# Designing a nanobody against a bacterial nucleotidyl transferase domain protein

The target is a bacterial polymerase nucleotidyl transferase domain-containing protein.

Target sequence: MKPLKKWENMPSCTEDFLRKIKFSISNLVPNSDIILHGSRVRNEAHEHSDWDLVILVDGPVDKTTTLNIKDCLYDLELENNEIISSIVRTKQEWKSPKYLSLPFRIAVENEGIVL

Starting nanobody, numbered sequentially along the chain: QVQLVESGGGLVQAGGSLRLSCAASGLSPGYNKRGWFRQAPGKEREFVAAIGQFGGANYADSVKGRFTISRDNSKNTQYLQMNSLKPEDTAVYYCAAWRFSGDYRNVVNAYWGQGTQVTVSS

A model of the two together, with the target as the first chain:
């Protein structure tokens, strides 16, 4: 994974959108990690491709936390005319031996951009 | 007993303004997305505007800069301020409420109002 500042060749309007995501989610869930992955970071995206996020939180992931995150992201989708696909996991769970071997986890680790 | 009740439609001259209201009642938690759609004679229903729980909004290209969606959560009411109206804005306007699911421009399983006629004369 690499930080957002190290993402060379970032598309021109992308930085403002990603900073809005970072700001809004960080205010809602302090100490969260937000990772962009998928076609947008692989330069395989089309105009209407989803923005794929992994959101890692400290506490347990309950329905209230998940709904608040999803509602927050939905407002950003509306405001920016984008589609966001997100997965919410705990940091503990994400670092567990079970997750470390999953192809999805490995792919996000290799390609992900930390917001 | 979900009800969405539109008001504020009518006849107006081109260049004029109207403000539509939609009062909602009986919605389950999670039905916290709001929108306006319209249908002109002989055409499919089309997206006009949508607003999320925290005020983020989007508009169809044909109404950007002229229409403003807003909501008052304390009254469970949404509004559409329509300025600089054109004859092509003539349609039945529907308010809608839906839960978080998919593309906001093509909502599925929404609750709908009965519609209010807006007619813009030359």
């Amino acid at each position: 994974m690499k930080p957002l500042k190290k993402w060379e060749n970032m598309p021109s309007c992308t930085e403002d959108f990603l900073r809005k995501i970072k700001f809004s989610i960080s205010n809602l869930v302090p100490n969260s990690d937000i990772i962009l992955h998928g076609s947008r970071v692989r330069n395989e995206a089309h105009e209407h491709s989803d923005w794929d996020l992994v959101i890692l939180v400290d506490g347990p992931v309950d329905k209230t936390t998940t709904l608040n995150i999803k509602d927050c992201l939905y407002d950003l989708e509306l405001e920016n005319n984008e589609i966001i696909s997100s997965i919410v996991r705990t940091k503990q769970e994400w670092k567990s031996p079970k997750y470390l071997s999953l192809p999805f986890r490995i792919a996000v680790e290799n390609e992900g951009i930390v917001l | 007993q979900v009800q969405l009740v539109e008001s504020g439609g009518g006849l107006v001259q081109a260049g004029g303004s109207l403000r539509l209201s939609c009062a909602a009642s009986g919605l389950s938690p999670g039905y916290n997305k709001r929108g306006w759609f319209r249908q002109a004679p002989g055409k499919e229903r089309e997206f006009v505007a949508a607003i999320g729980q925290f005020g983020g909004a989007n508009y169809a290209d044909s109404v950007k800069g002229r229409f403003t969606i807003s909501r008052d959560n304390s009254k469970n009411t949404q509004y559409l301020q329509m300025n600089s109206l054109k004859p092509e804005d003539t349609a039945v306007y529907y308010c809608a409420a839906w839960r978080f699911s998919g593309d906001y421009r093509n909502v599925v399983n929404a609750y709908w109002g009965q519609g209010t006629q807006v007619t813009v004369s030359s």

All structures and binding outcomes here come from computer prediction rather than measurement.

1. The change G52->H, in the nanobody's CDR2 loop, sharply reduces predicted binding. G52 only grazes target D75 and L78, and with histidine there the nanobody cannot be placed reliably on the target. A likely reason is that the loop lies too close to the target helix to fit a ring.

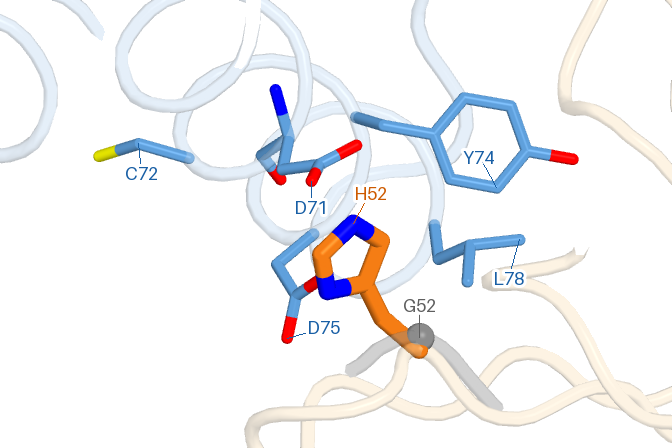
G52->H overlaid on the parent's pose, with the old residue in gray, the new one in orange, and target D71, Y74, D75 and L78 in blue. These views use one predicted model apiece and draw its polar contacts as dashes; some don't hold up in repeat predictions, and the text doesn't count them.

2. With Q53->R in CDR2, predicted binding is improved. Q53 offers only a backbone hydrogen bond to target D75. Arginine keeps it, lies against target D71 and forms a salt bridge with it, and reaches target N68 for a hydrogen bond. A long, positive side chain seems well matched to this acidic helix face. R53 joins the parent sequence, the best design so far and the base for further changes.

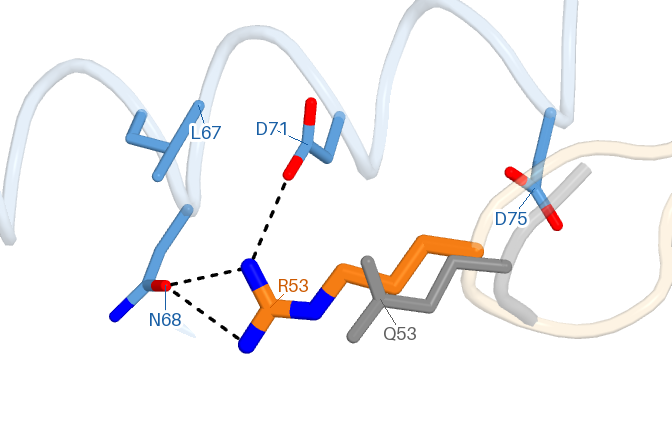
Q53->R beside target L67, N68, D71 and D75.

3. Pairing R53->L with A57->W in CDR2 is predicted to diminish binding greatly. The nanobody sits differently on the target. L53 loses arginine's salt bridge and hydrogen bonds, instead touching target Y74 and making a backbone hydrogen bond to D71. Position 57, formerly at the fringe of target L78 and E79, now rests on T64. Either change could drive the shift.

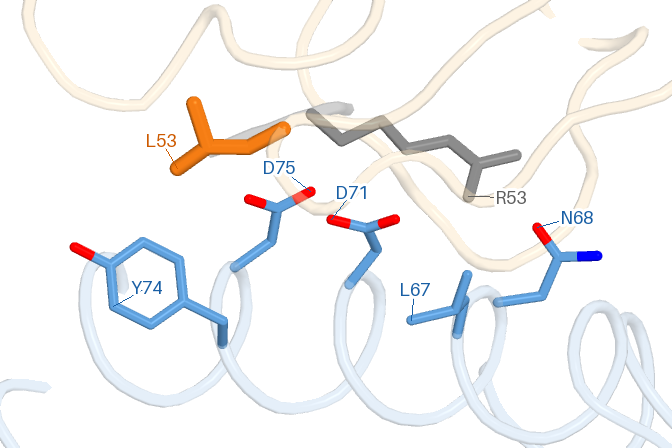
R53->L with target N68, D71, Y74 and D75.

4. G56->K in CDR2 and Y104->F in CDR3 together leave predicted binding much reduced. In the parent sequence, G56 makes a backbone hydrogen bond to target D75, while Y104 leans on target L78 and hydrogen bonds to N81. The variant has no dependable binding arrangement. Lysine may crowd the turn, and phenylalanine lacks tyrosine's hydroxyl, but the effects cannot be separated here.

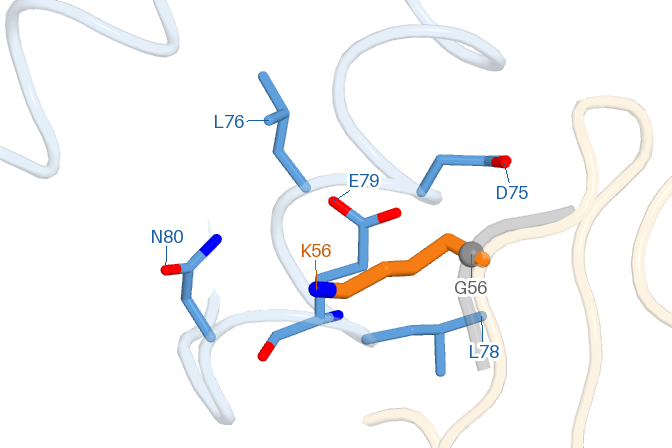
G56->K on the parent's pose, near target D75, L78 and E79.

5. On its own, G56->S strongly reduces predicted binding. No convincing complex remains to support the backbone bond to target D75. Since serine is small, the turn probably needs either the close approach or the unusual backbone angles that glycine allows.

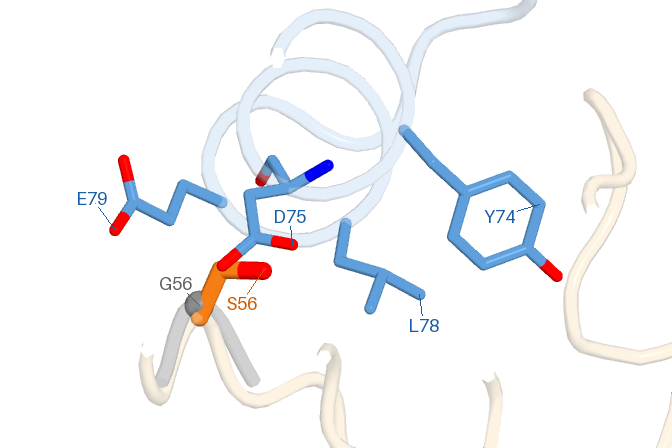
G56->S on the parent's pose, near target Y74, D75, L78 and E79.

6. G102->W in CDR3 is predicted to diminish binding severely. G102 just brushes target Y74 and I83, and the variant's position on the target is uncertain. Light contact need not mean an empty pocket: tryptophan may collide with the target or reshape the loop.

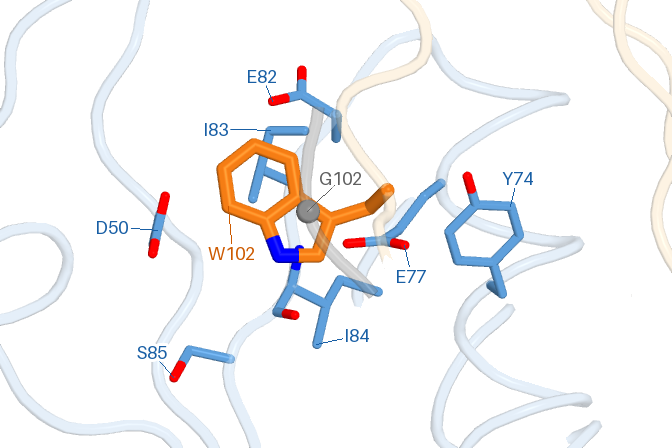
G102->W on the parent's pose, among target Y74, E77, E82 and I83.

7. When R53->L is made alone, predicted binding is greatly reduced. Leucine cannot supply the salt bridge to target D71 or the side-chain hydrogen bond to N68, and no reliable complex emerges. This change is therefore damaging even without the tryptophan of trial 3.

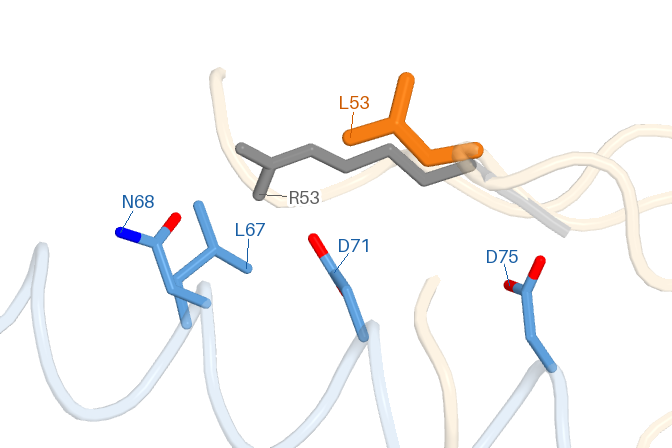
R53->L on the parent's pose, facing target L67, N68, D71 and D75.

8. Combining R53->L with Y104->D reduces predicted binding by a wide margin. Besides removing arginine's polar contacts, it replaces the ring lying on target L78 with a negative charge near an acidic surface. The complex is poorly defined, but L53 alone does that too, so aspartate's own cost is unknown.

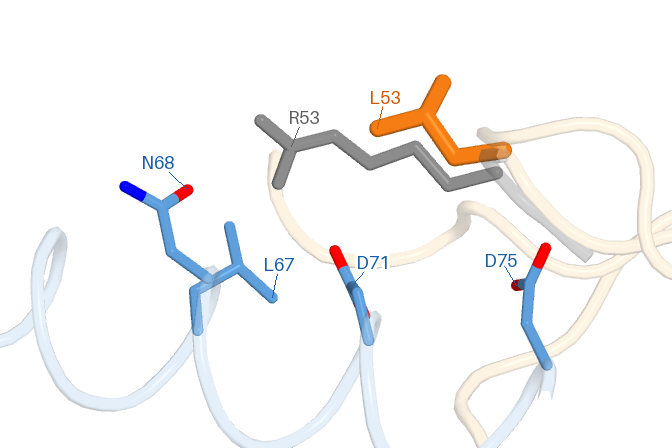
R53->L from the paired change, on the parent's pose near target N68, D71 and D75.

9. F54->I with G56->Y, both in CDR2, is predicted to diminish binding heavily. F54 spreads over target D71, C72 and D75, and both positions make backbone hydrogen bonds to D75. The variant finds no clear placement. Branched isoleucine may fit less well than a flat ring, though losing G56 could explain the whole result.

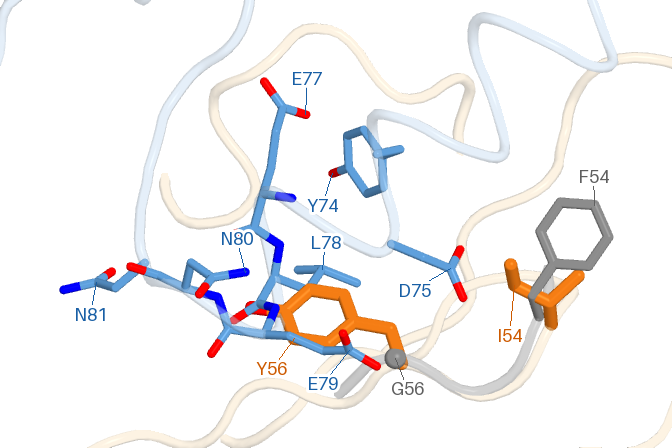
F54->I and G56->Y on the parent's pose, with target Y74, D75, L78 and E79.

10. K33->R in CDR1 is predicted to boost binding. Lysine forms a salt bridge with target D71 and rests on Y74, whereas arginine keeps only the Y74 contact in this structure. In CDR3, F100 now meets target K70 and R105 forms a salt bridge with target D50, while Y104 leaves target L78. The gain may come from this wider adjustment, as the local contacts do not explain it. R33 enters the parent sequence.

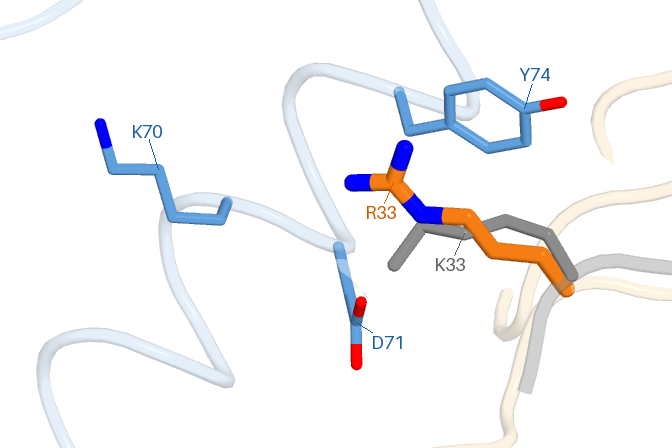
K33->R beside target K70, D71 and Y74.

11. After G56->P, predicted binding is drastically reduced. Proline restricts the backbone and has no amide hydrogen to donate to target D75, and the variant cannot be positioned with confidence. As with serine, the underlying problem is probably the loss of glycine's compactness and flexibility.

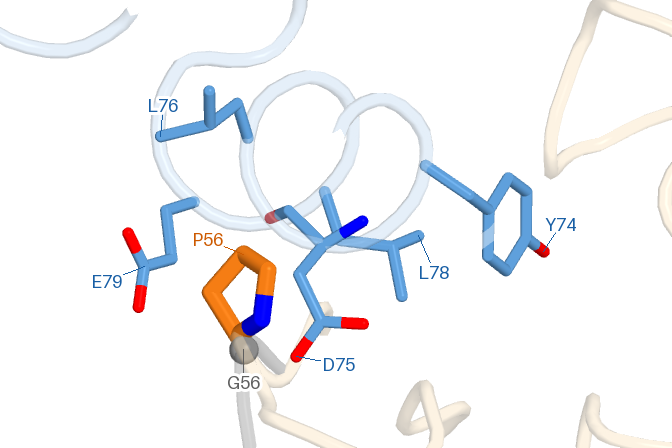
G56->P on the parent's pose, near target D75, L78 and E79.

12. R33->H in CDR1 plus G55->Y in CDR2 greatly reduces predicted binding. R33 lies against target Y74 and G55 makes a backbone hydrogen bond to target D75, but the variant gives no trustworthy structure for comparison. Histidine's shorter reach, tyrosine's bulk or both may be responsible.

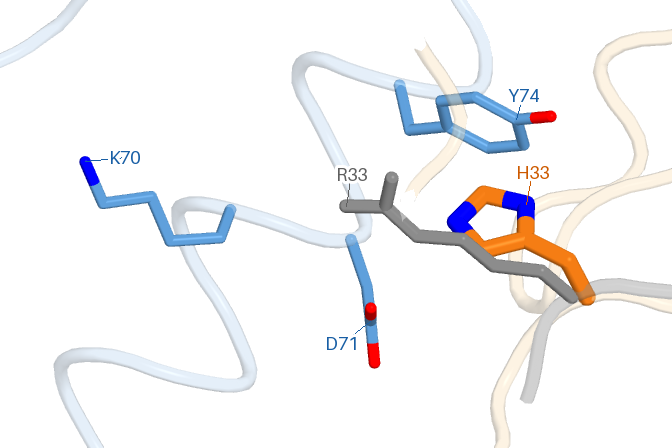
R33->H on the parent's pose, beside target K70, D71 and Y74.

13. With G30->K in CDR1 and G56->E in CDR2, predicted binding is steeply reduced. G30 only skims target L67, while glutamate at 56 would put a negative charge next to target D75 and E79. No well-defined complex results. Repulsion may contribute, but neutral replacements for G56 also fare badly, so this says little about K30.

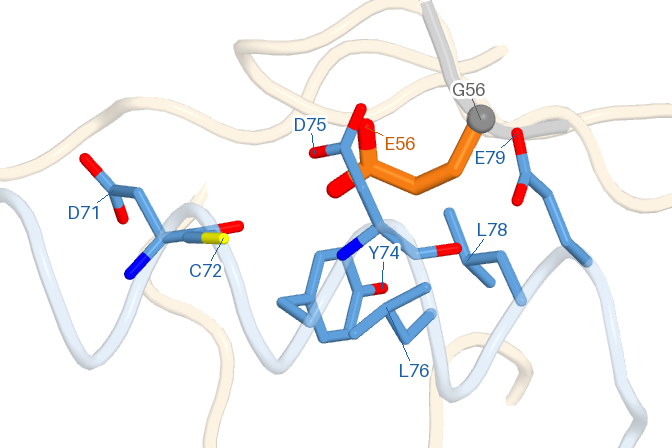
G56->E on the parent's pose, near target D71, D75, L78 and E79.

14. P29->G in CDR1 together with A57->T in CDR2 improves predicted binding. Position 29 has no persistent target contact before or after, and position 57 stays at the edge of target L78 and E79. Elsewhere, nanobody N58 gains a hydrogen bond to target N81, and Y104 returns to target L78 and adds a backbone hydrogen bond to Y74. R105 loses its salt bridge to target D50. The benefit looks indirect, perhaps through loop positioning, and cannot be assigned to either change. Both pass into the parent sequence.

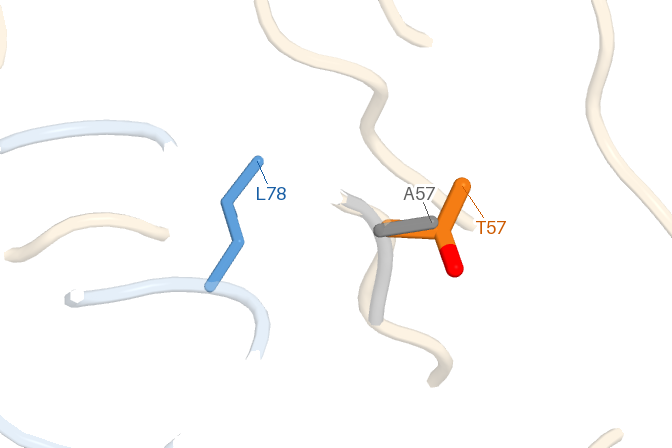
A57->T next to target L78.

15. G102->D in CDR3 is predicted to diminish binding. Glycine's faint contact with target I83 disappears, and aspartate finds no lasting partner. Nearby, nanobody Y104 loses its backbone bond to target Y74 and its close fit against N81. Taken with trial 6, this suggests that glycine helps CDR3 hold a useful shape.

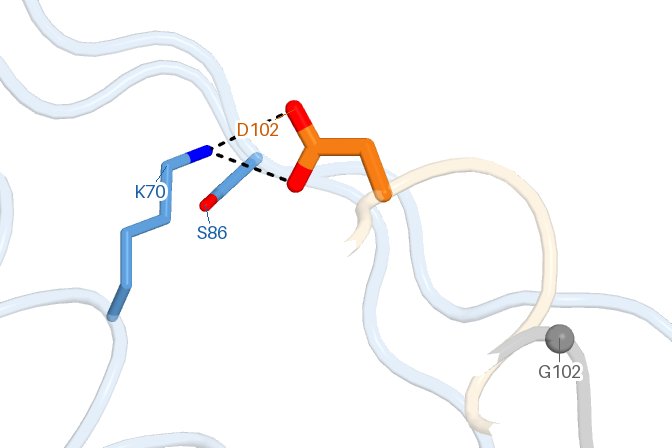
G102->D with target K70 and S86, the parent overlaid on the new pose.

16. Changing R33->P in CDR1 reduces predicted binding. In the current parent sequence, R33 both contacts target Y74 and forms a salt bridge with D71. Proline does neither and scarcely reaches target L78. Nanobody A50 also loses contact with L78, and Y104 loses its backbone bond to target Y74 and its fit against N81, so the disturbance seems to spread across the loops.

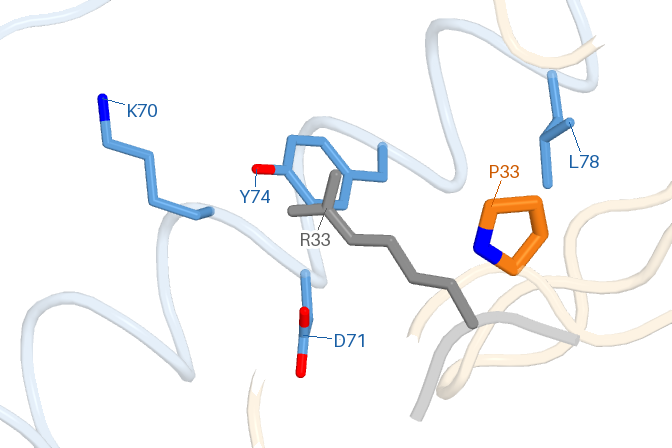
R33->P with target K70, D71, Y74 and L78.

17. R33->K and T57->A restore two starting residues, and predicted binding is greatly reduced. Locally little differs: K33 still engages target D71 and Y74, and A57 still borders L78 and E79. However, nanobody N58 loses its hydrogen bond to target N81, and Y104 loses the same contacts as in trial 16. R33, T57 or both appear to support those contacts, which G29 does not sustain without them.

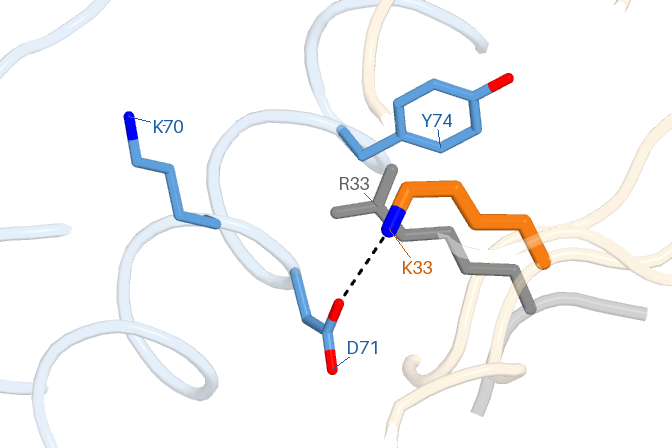
R33->K beside target K70, D71 and Y74.

The best design is the one from trial 14, carrying P29->G, K33->R, Q53->R and A57->T. Its predicted binding is greatly improved over the start, although confidence in the modelled interface is moderate.

Final sequence: QVQLVESGGGLVQAGGSLRLSCAASGLSGGYNRRGWFRQAPGKEREFVAAIGRFGGTNYADSVKGRFTISRDNSKNTQYLQMNSLKPEDTAVYYCAAWRFSGDYRNVVNAYWGQGTQVTVSS

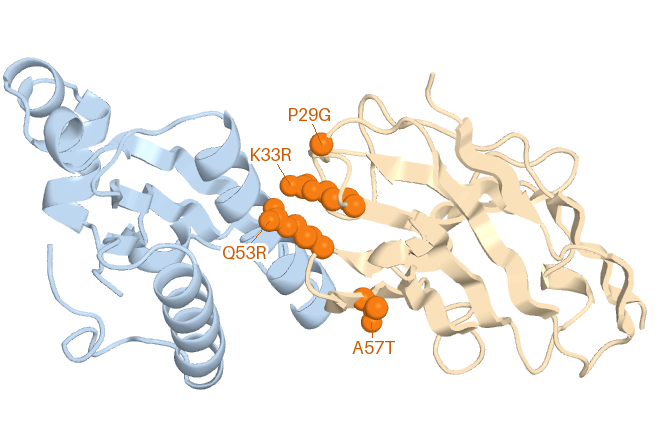
The final complex, with the target in pale blue, the nanobody in pale orange and the changed side chains as orange spheres.

The predictions favor a binder that meets the target's acidic helix with positive side chains and a closely fitting backbone. Arginines at nanobody positions 33 and 53 pair with target D71, supported by a hydrogen bond from N32. The backbone of residues 53 to 56 holds target D75, with the F54 ring lying along the helix. Further along, nanobody A50, N58 and Y104 surround target L78, and the amide of N58 and the aromatic, polar Y104 also hydrogen bond to target N81. G29 and T57 are favored as a pair, despite making little or no contact.

The predictions argue against leucine at 53, proline at 33, and replacing the glycines at 52, 56 and 102. Position 56 is the clearest case, since even serine there sharply reduces predicted binding.